Our starting design is a 63-residue minibinder that sits against the endoribonuclease YbeY of Mycobacterium bovis, using a helix, a strand and nearby loops. Every structure and outcome we will see comes from a predictive model, and no binding has been measured.

The target: MSIEVANESGIDVSEAELVSVARFVIAKMDVNPCAELSMLLLDTAAMADLHMRWMDLPGPTDVMSFPMDELEPGGRPDAPEPGPSMLGDIVLCPEFAAEQAAAAGHSLGHELALLTIHGVLHLLGYDHAEPDEEKEMFALQDRLLEEWVADQVEAYQHDRQDEKDRRLLDKSRYFDL

The starting design: VELGPAYRRLLRRLRRRAARVLEAAEAAGRDDPESRRYPVYVSDPDGSPYSSVYADALERLDV

Modelled complex:
Amino acid sequence: MSIEVANESGIDVSEAELVSVARFVIAKMDVNPCAELSMLLLDTAAMADLHMRWMDLPGPTDVMSFPMDELEPGGRPDAPEPGPSMLGDIVLCPEFAAEQAAAAGHSLGHELALLTIHGVLHLLGYDHAEPDEEKEMFALQDRLLEEWVADQVEAYQHDRQDEKDRRLLDKSRYFDL
Amino acid sequence: VELGPAYRRLLRRLRRRAARVLEAAEAAGRDDPESRRYPVYVSDPDGSPYSSVYADALERLDV
């Protein structure tokens, strides 16, 4: 699985966290493990430029998703020959997302993770044009975020335990029996 | 607007995708507008934070 991130937004974000949440969603949705994804972070001016080019609408937005192929809900089925398969591109605007995060009482990192999950689900063919589809997609989105956060907490606690074990070894020294 | 190198690569990828859609429609003998569109999903600032829109973006992707 290859997930590329380029940050041209001028705002420092954890690219590793964005890759991590995108991988999590791809795996949870049973997508081809060789699937590829491109993520691009733009400043407000560049996002507004893209929004105008593609949508003929002024101003920036928080996320745009550009699928490589049209997909049905549930993602592309795994073939017996899982070749590389490009899901598409996700474009985020961290500055715009920061305003939304503040309004919602969330951190920027939380908001970007949510937008990444949403973007991946769209690349997999999920939509919310109808009210029941909207409820299903947002519920799935919320559940995926909660599960990903729980996995991040468990991974952090594991790393702290390994650090403690390394510190104990250092204190023992070679001759401490 | 200053176009960074990754943004330029994105625009080139999007243009290629749009061109492939048009080539496939021509090869299949299709002339309907829907055959010449490809999806884009964008947050809708007016009512829904997430929506899907098909964009006829080839002419707008010229750098």

Along the binder's helix, Tyr7, Leu10 and Leu14 cover a hydrophobic patch formed by target Leu40, Leu50, Trp54 and Phe66, while the binder's Arg13 and Arg17 form salt bridges with target Asp89. On the binder's strand, Val40 meets the same patch and Tyr41 pairs its backbone with target Ser65.

Each variant is made from, and compared with, the best design so far, which we call the template. Mutated residues always belong to the binder.

## Variant 1: S48T+D62H

We begin in the loops, where Ser48 has no lasting contact and Asp62 grazes target Arg53. The variant is neither a better nor a poorer predicted binder, so the template stays. Neither new residue engages YbeY, which probably explains why.

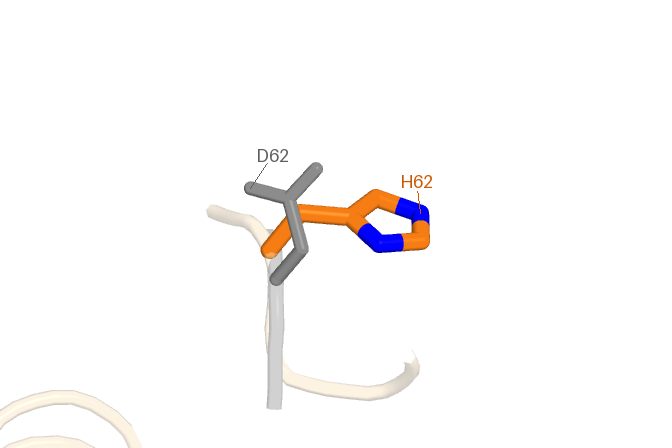
D62H, with the old side chain gray and the new one orange; target residues, blue in these close-ups, are here too distant to draw. Only one of the repeated predictions is pictured each time, with dashes for its possible hydrogen bonds; the text follows the consensus of the predictions, so the two can differ.

## Variant 2: Y50D+S51G

Tyr50 rests against target His128, while Ser51 has no regular partner. This is about as good a predicted binder as the template, which we keep. Asp50 hydrogen-bonds to target His118 and, through its backbone, His128. Such bonds may only repay the cost of displacing water.

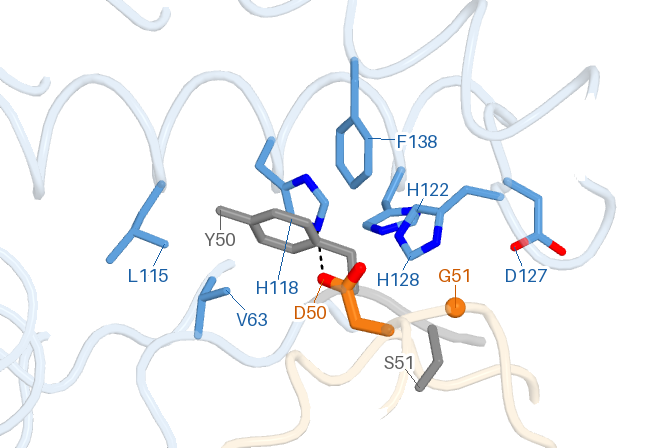
Y50D+S51G near target His118, His122, Asp127 and His128.

## Variant 3: G47A+S52L

Neither Gly47, in a loop, nor Ser52, on the second strand, holds on to the target. The pair gives a better predicted binder and becomes the template. The new residues also lack stable contacts, but the binder's Ser51 now touches target Trp54 and hydrogen-bonds to its backbone. The benefit may be indirect, through the loop's shape.

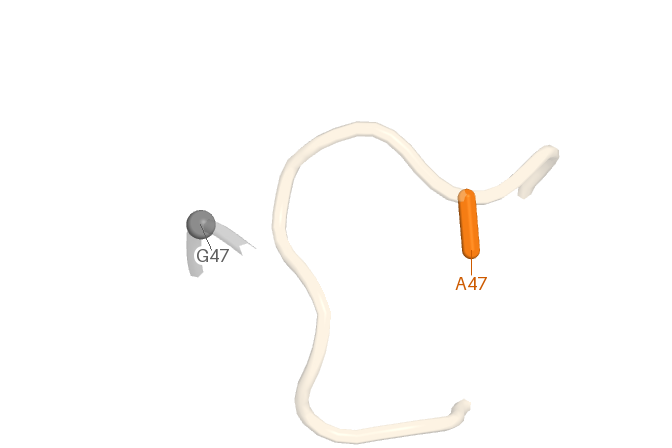
G47A, with the old binder laid onto the new pose and no target residue near enough to draw.

## Variant 4: L11W+R20F

On the helix, Leu11 leans on target Arg53 and Arg20 skims target Asp69. We get a poorer predicted binder. Trp11 reaches target Leu50, Arg53 and Trp54, and Phe20 finds no partner. The binder's Val40 loses target Trp54, suggesting that the bulky new ring displaces existing packing.

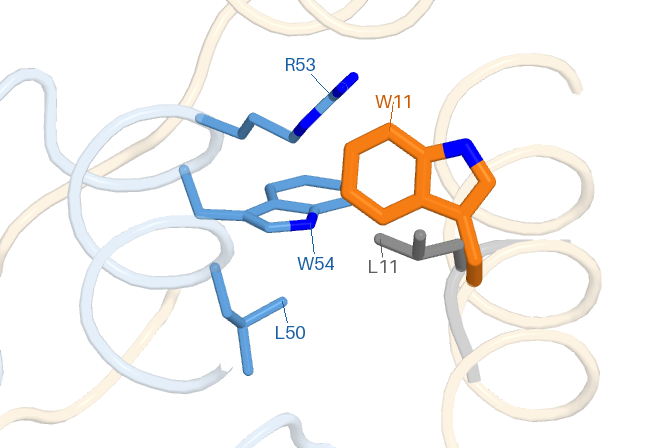
L11W beside target Leu50, Arg53 and Trp54.

## Variant 5: L10N+L61Q

Leu10 lies against target Leu40, Leu50 and Asp89, and Leu61, in the binder's tail, against target Trp54. The result is a far poorer predicted binder. Asn10 keeps target Leu40 and hydrogen-bonds to Asp89 but loses Leu50, while Gln61 disengages. Polar amides are probably poor cover for this greasy surface.

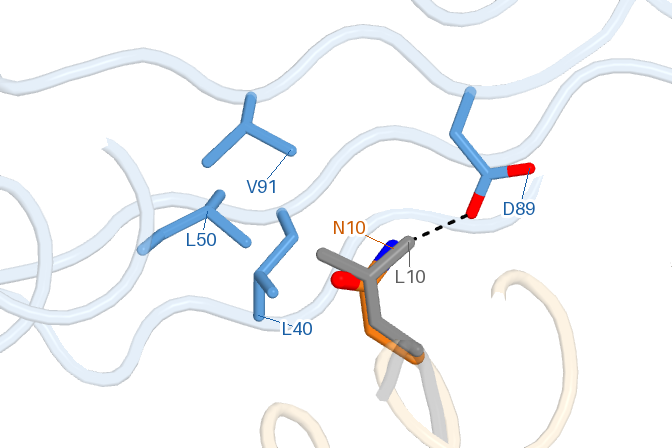
L10N among target Leu40, Leu50, Asp89 and Val91.

## Variant 6: V40L+L61Y

Val40 nestles among target Trp54, Met55 and Phe66, and Leu61 shares that tryptophan. Enlarging both makes a poorer predicted binder. The new leucine loses target Met55, and the tyrosine trades target Trp54 for Arg53. Shape seems to matter here as well as hydrophobicity.

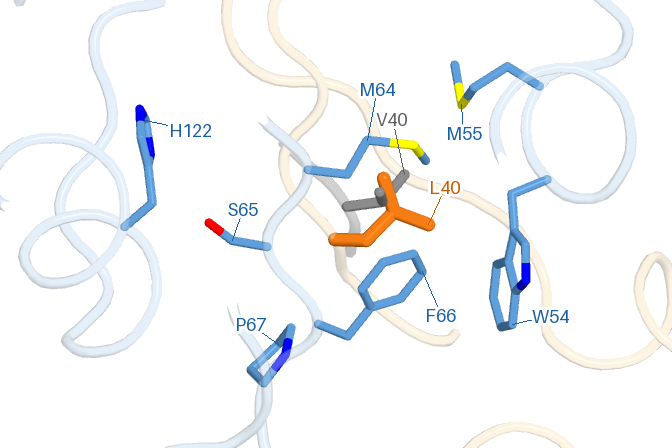
V40L with target Trp54, Met55 and Phe66.

## Variant 7: L10Y+V21I

We return to Leu10, beside target Leu40, Leu50 and Asp89, and add Val21, which brushes target Asp69. This predicted binder is much poorer. Tyr10 reaches target Phe66 and Val91 but leaves Leu50. The binder's Tyr7 loses target Leu40, and its Arg17 loses the bond to target Phe66, so the ring may crowd the helix's seat.

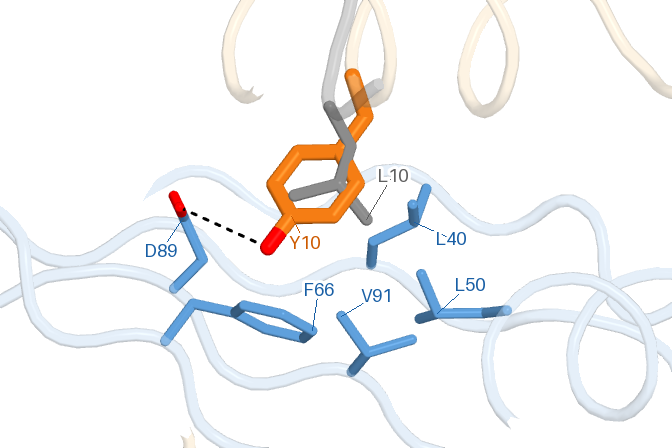
L10Y amid target Leu40, Leu50, Phe66, Asp89 and Val91.

## Variant 8: V40A+S51A

Val40 contacts target Trp54, Met55 and Phe66, and Ser51 bonds to that tryptophan's backbone. With alanines, we have a poorer predicted binder. Ala40 loses target Met55, while Ala51 touches target Trp54 and Met55 but lacks the bonding hydroxyl. Either loss could be responsible.

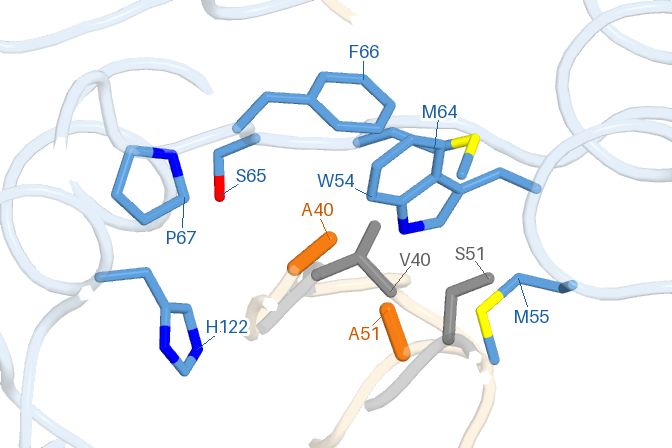
V40A+S51A near target Trp54, Met55 and Phe66.

## Variant 9: L3R+Y41R

Leu3 lightly touches target Asp49 and Arg53, while Tyr41 pairs with target Ser65 and lies against His122. The variant is a poorer predicted binder. That is despite salt bridges from Arg3 to target Asp49 and Arg41 to target Asp127, and intact backbone pairing. Perhaps these cannot make up for the aromatic ring, or for the binder's Val1 losing target Ala46 and Asp49.

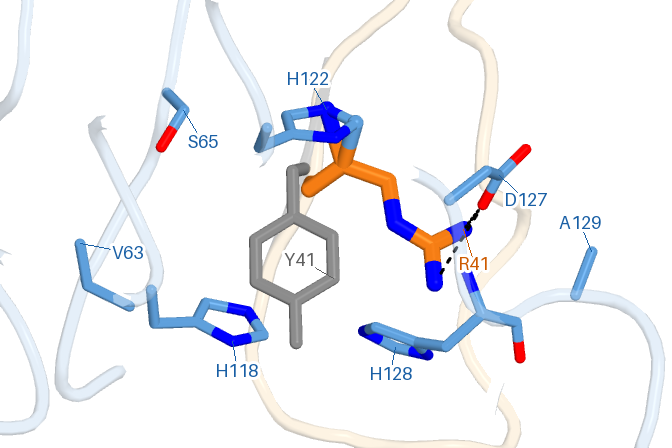
Y41R with target Ser65, His122 and Asp127.

## Variant 10: G4H+L14F

Gly4, just before the helix, grazes target Glu8, and Leu14 sits against target Trp54 and Phe66. Out comes a far poorer predicted binder. The model cannot place it reliably, so there are no new contacts to explain why.

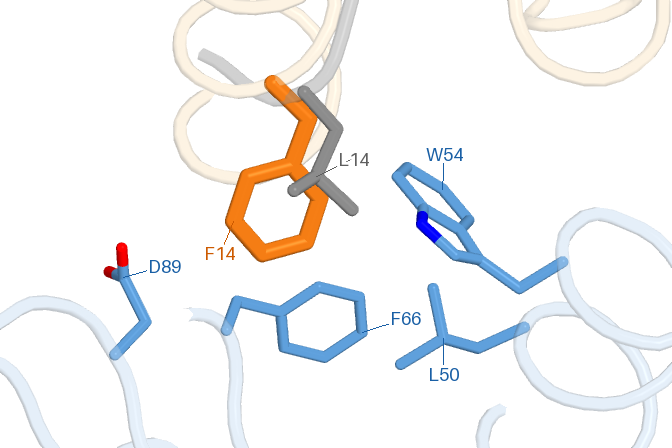
L14F with target Leu50, Trp54, Phe66 and Asp89.

## Variant 11: P5K+V40Q

Pro5 starts the helix, skimming target Glu8, and Val40 meets target Trp54, Met55 and Phe66. Here the predicted binder is poorer. Lys5 makes a backbone hydrogen bond to target Glu8, but Gln40 leaves the hydrophobic cluster and only brushes target Ser65 and Pro67. That lost packing is a plausible cause.

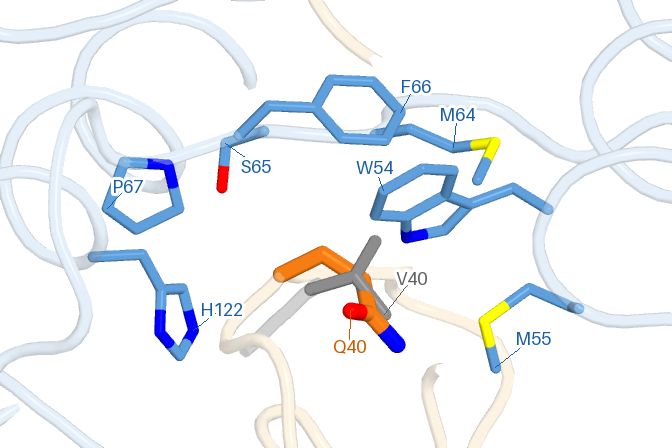
V40Q near target Trp54, Met55, Ser65, Phe66 and Pro67.

## Variant 12: A6L+Y41E

Ala6 touches and backbone-bonds to target Glu8, while Tyr41 holds target Ser65 and His122. These mutations yield a much poorer predicted binder. No trustworthy placement emerges, so repulsion between Glu41 and target Asp127 remains a guess.

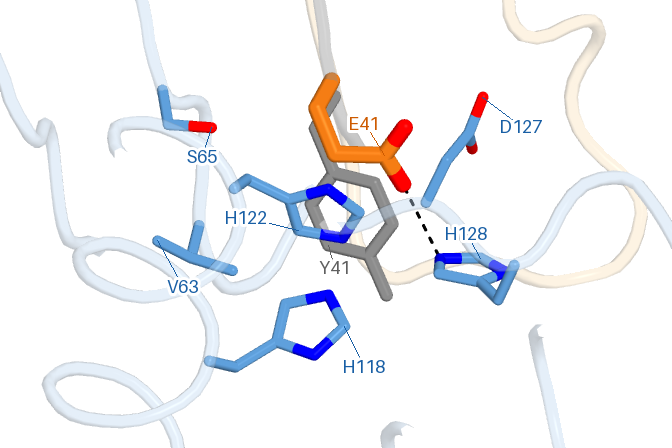
Y41E beside target Ser65, His122 and Asp127.

## Variant 13: L10V+R17M

Leu10 contacts target Leu40, Leu50 and Asp89. Arg17 bridges to target Asp89, bonds to the Phe66 backbone and touches Met68 and Asp69. We get a comparable predicted binder, and the template stands. Val10 keeps target Leu40, and Met17 keeps target Met68 and Asp69. The arginine's polar bonds seem dispensable here, perhaps offset by the binder's Tyr41 gaining target Val63 and His128.

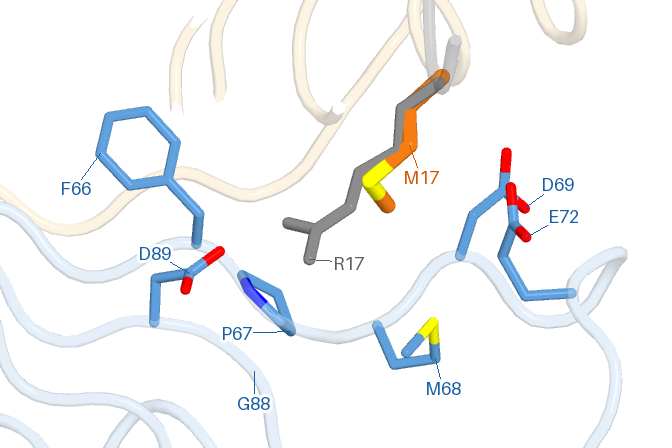
R17M with target Phe66, Met68, Asp69 and Asp89.

## Variant 14: R17Y+V21H

Arg17 spans target Phe66, Met68, Asp69 and Asp89, while Val21 just reaches target Asp69. This pair makes a poorer predicted binder. Tyr17 keeps target Met68 and hydrogen-bonds to Asp89, and His21 has no lasting contact. A rigid ring may follow this target loop less well than flexible arginine or methionine.

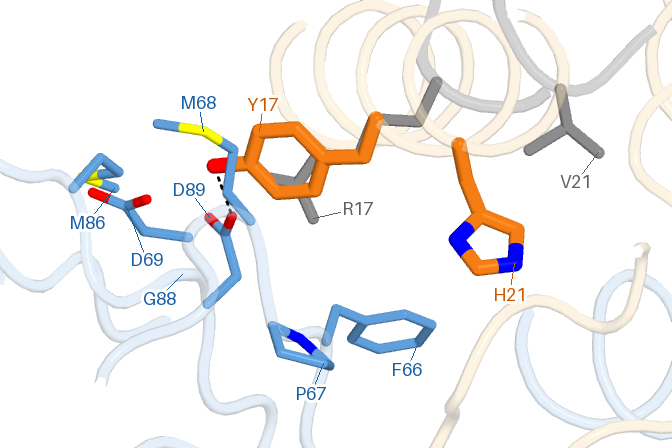
R17Y+V21H near target Phe66, Met68, Asp69 and Asp89.

## Variant 15: G4N+L14W

Gly4 is in faint contact with target Glu8, and Leu14 rests on target Trp54 and Phe66. The predicted binder is poorer. Asn4 meets target Glu8, and Trp14 spreads to target Leu50, Met68, Asp89 and Val91. But the binder shifts, and its Ala6 and Tyr7 lose their backbone bonds to target Glu8. Extra bulk or lost glycine flexibility could each unseat the helix.

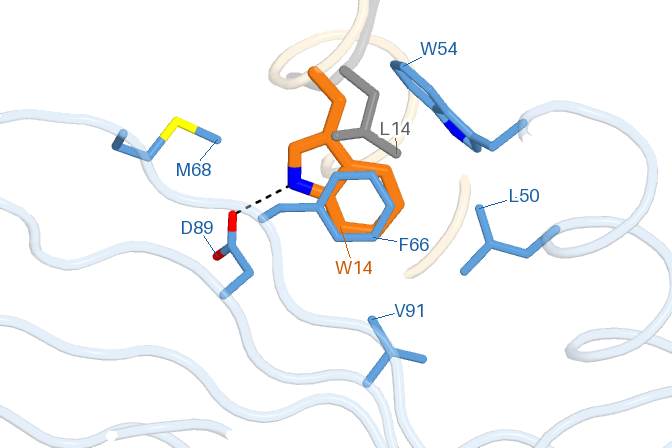
L14W among target Leu50, Trp54, Phe66, Met68, Asp89 and Val91.

## Variant 16: Y38L+Y50G

Tyr38, on the first strand, touches target Trp54 and Asp69 and bonds to the Pro67 backbone. Tyr50 now grazes target Met55. The variant is a far better predicted binder and becomes the template. Leu38 keeps target Trp54, and Gly50 skims target Asp127, His128 and Ala129. The binder's Arg37 gains a salt bridge to target Glu70, and its Tyr41 bonds to the backbone of target His122. Shedding bulk may let strand and loop settle, though we cannot credit either mutation alone.

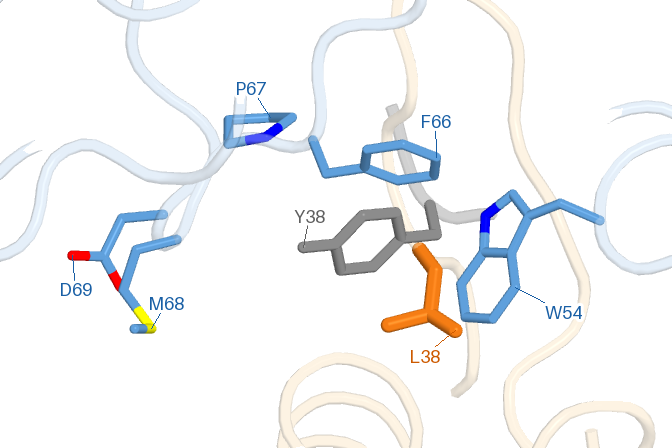
Y38L with target Trp54, Pro67 and Asp69.

## Variant 17: R17M+G50R

Arg17 holds target Phe66, Met68 and Asp89, and Gly50 lies lightly along target Asp127 to Ala129. We get a far poorer predicted binder. The pose shifts, Met17 meets target Trp54 and Asp69, Arg50 finds no stable partner, and the bridge to target Glu70 breaks. Since R17M is tolerated in variant 13, suspicion falls on G50R, although the background differs.

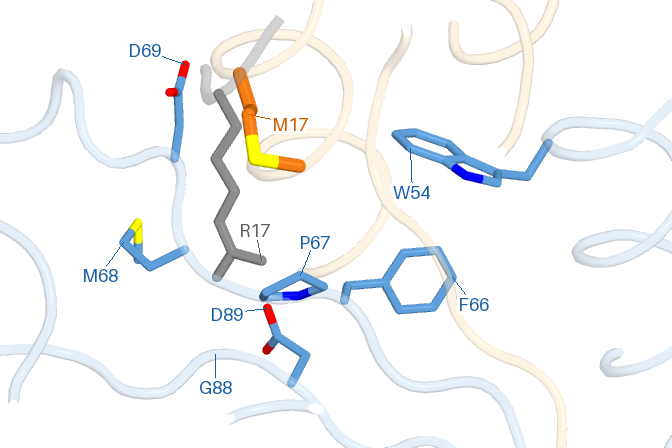
R17M near target Trp54, Phe66, Asp69 and Asp89.

## What YbeY wants from a binder

The best design is variant 16, carrying G47A+S52L and Y38L+Y50G. It is a far better predicted binder than the start, with a confidently modelled interface.

Its sequence: VELGPAYRRLLRRLRRRAARVLEAAEAAGRDDPESRRLPVYVSDPDASPGSLVYADALERLDV

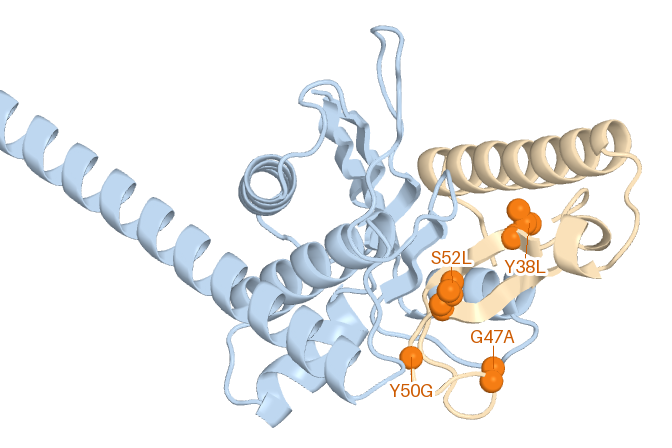
The final complex, with the target pale blue, the binder pale orange and side chains that differ from the start as orange spheres.

Because mutations come in pairs, lessons about single positions are inferences. On the binder's helix, the predictions favor modest aliphatic side chains over the hydrophobic patch: leucine or valine at 10, and leucine at 11 and 14. Around them, the best design keeps Ala6 and Tyr7 bonded to target Glu8, and Arg13 and Arg17 facing target Asp89.

On the binder's strand, they favor valine at 40, against target Trp54, Met55 and Phe66, and tyrosine at 41, against target Ser65 and His122. They also favor leucine at 38 together with glycine at 50, and alanine at 47 together with leucine at 52.

They disfavor aromatic rings at binder positions 10, 11 and 14, polar amides at 10 and 40, and charges at 41. Added contacts do not by themselves make a better predicted binder, especially when they cost existing ones.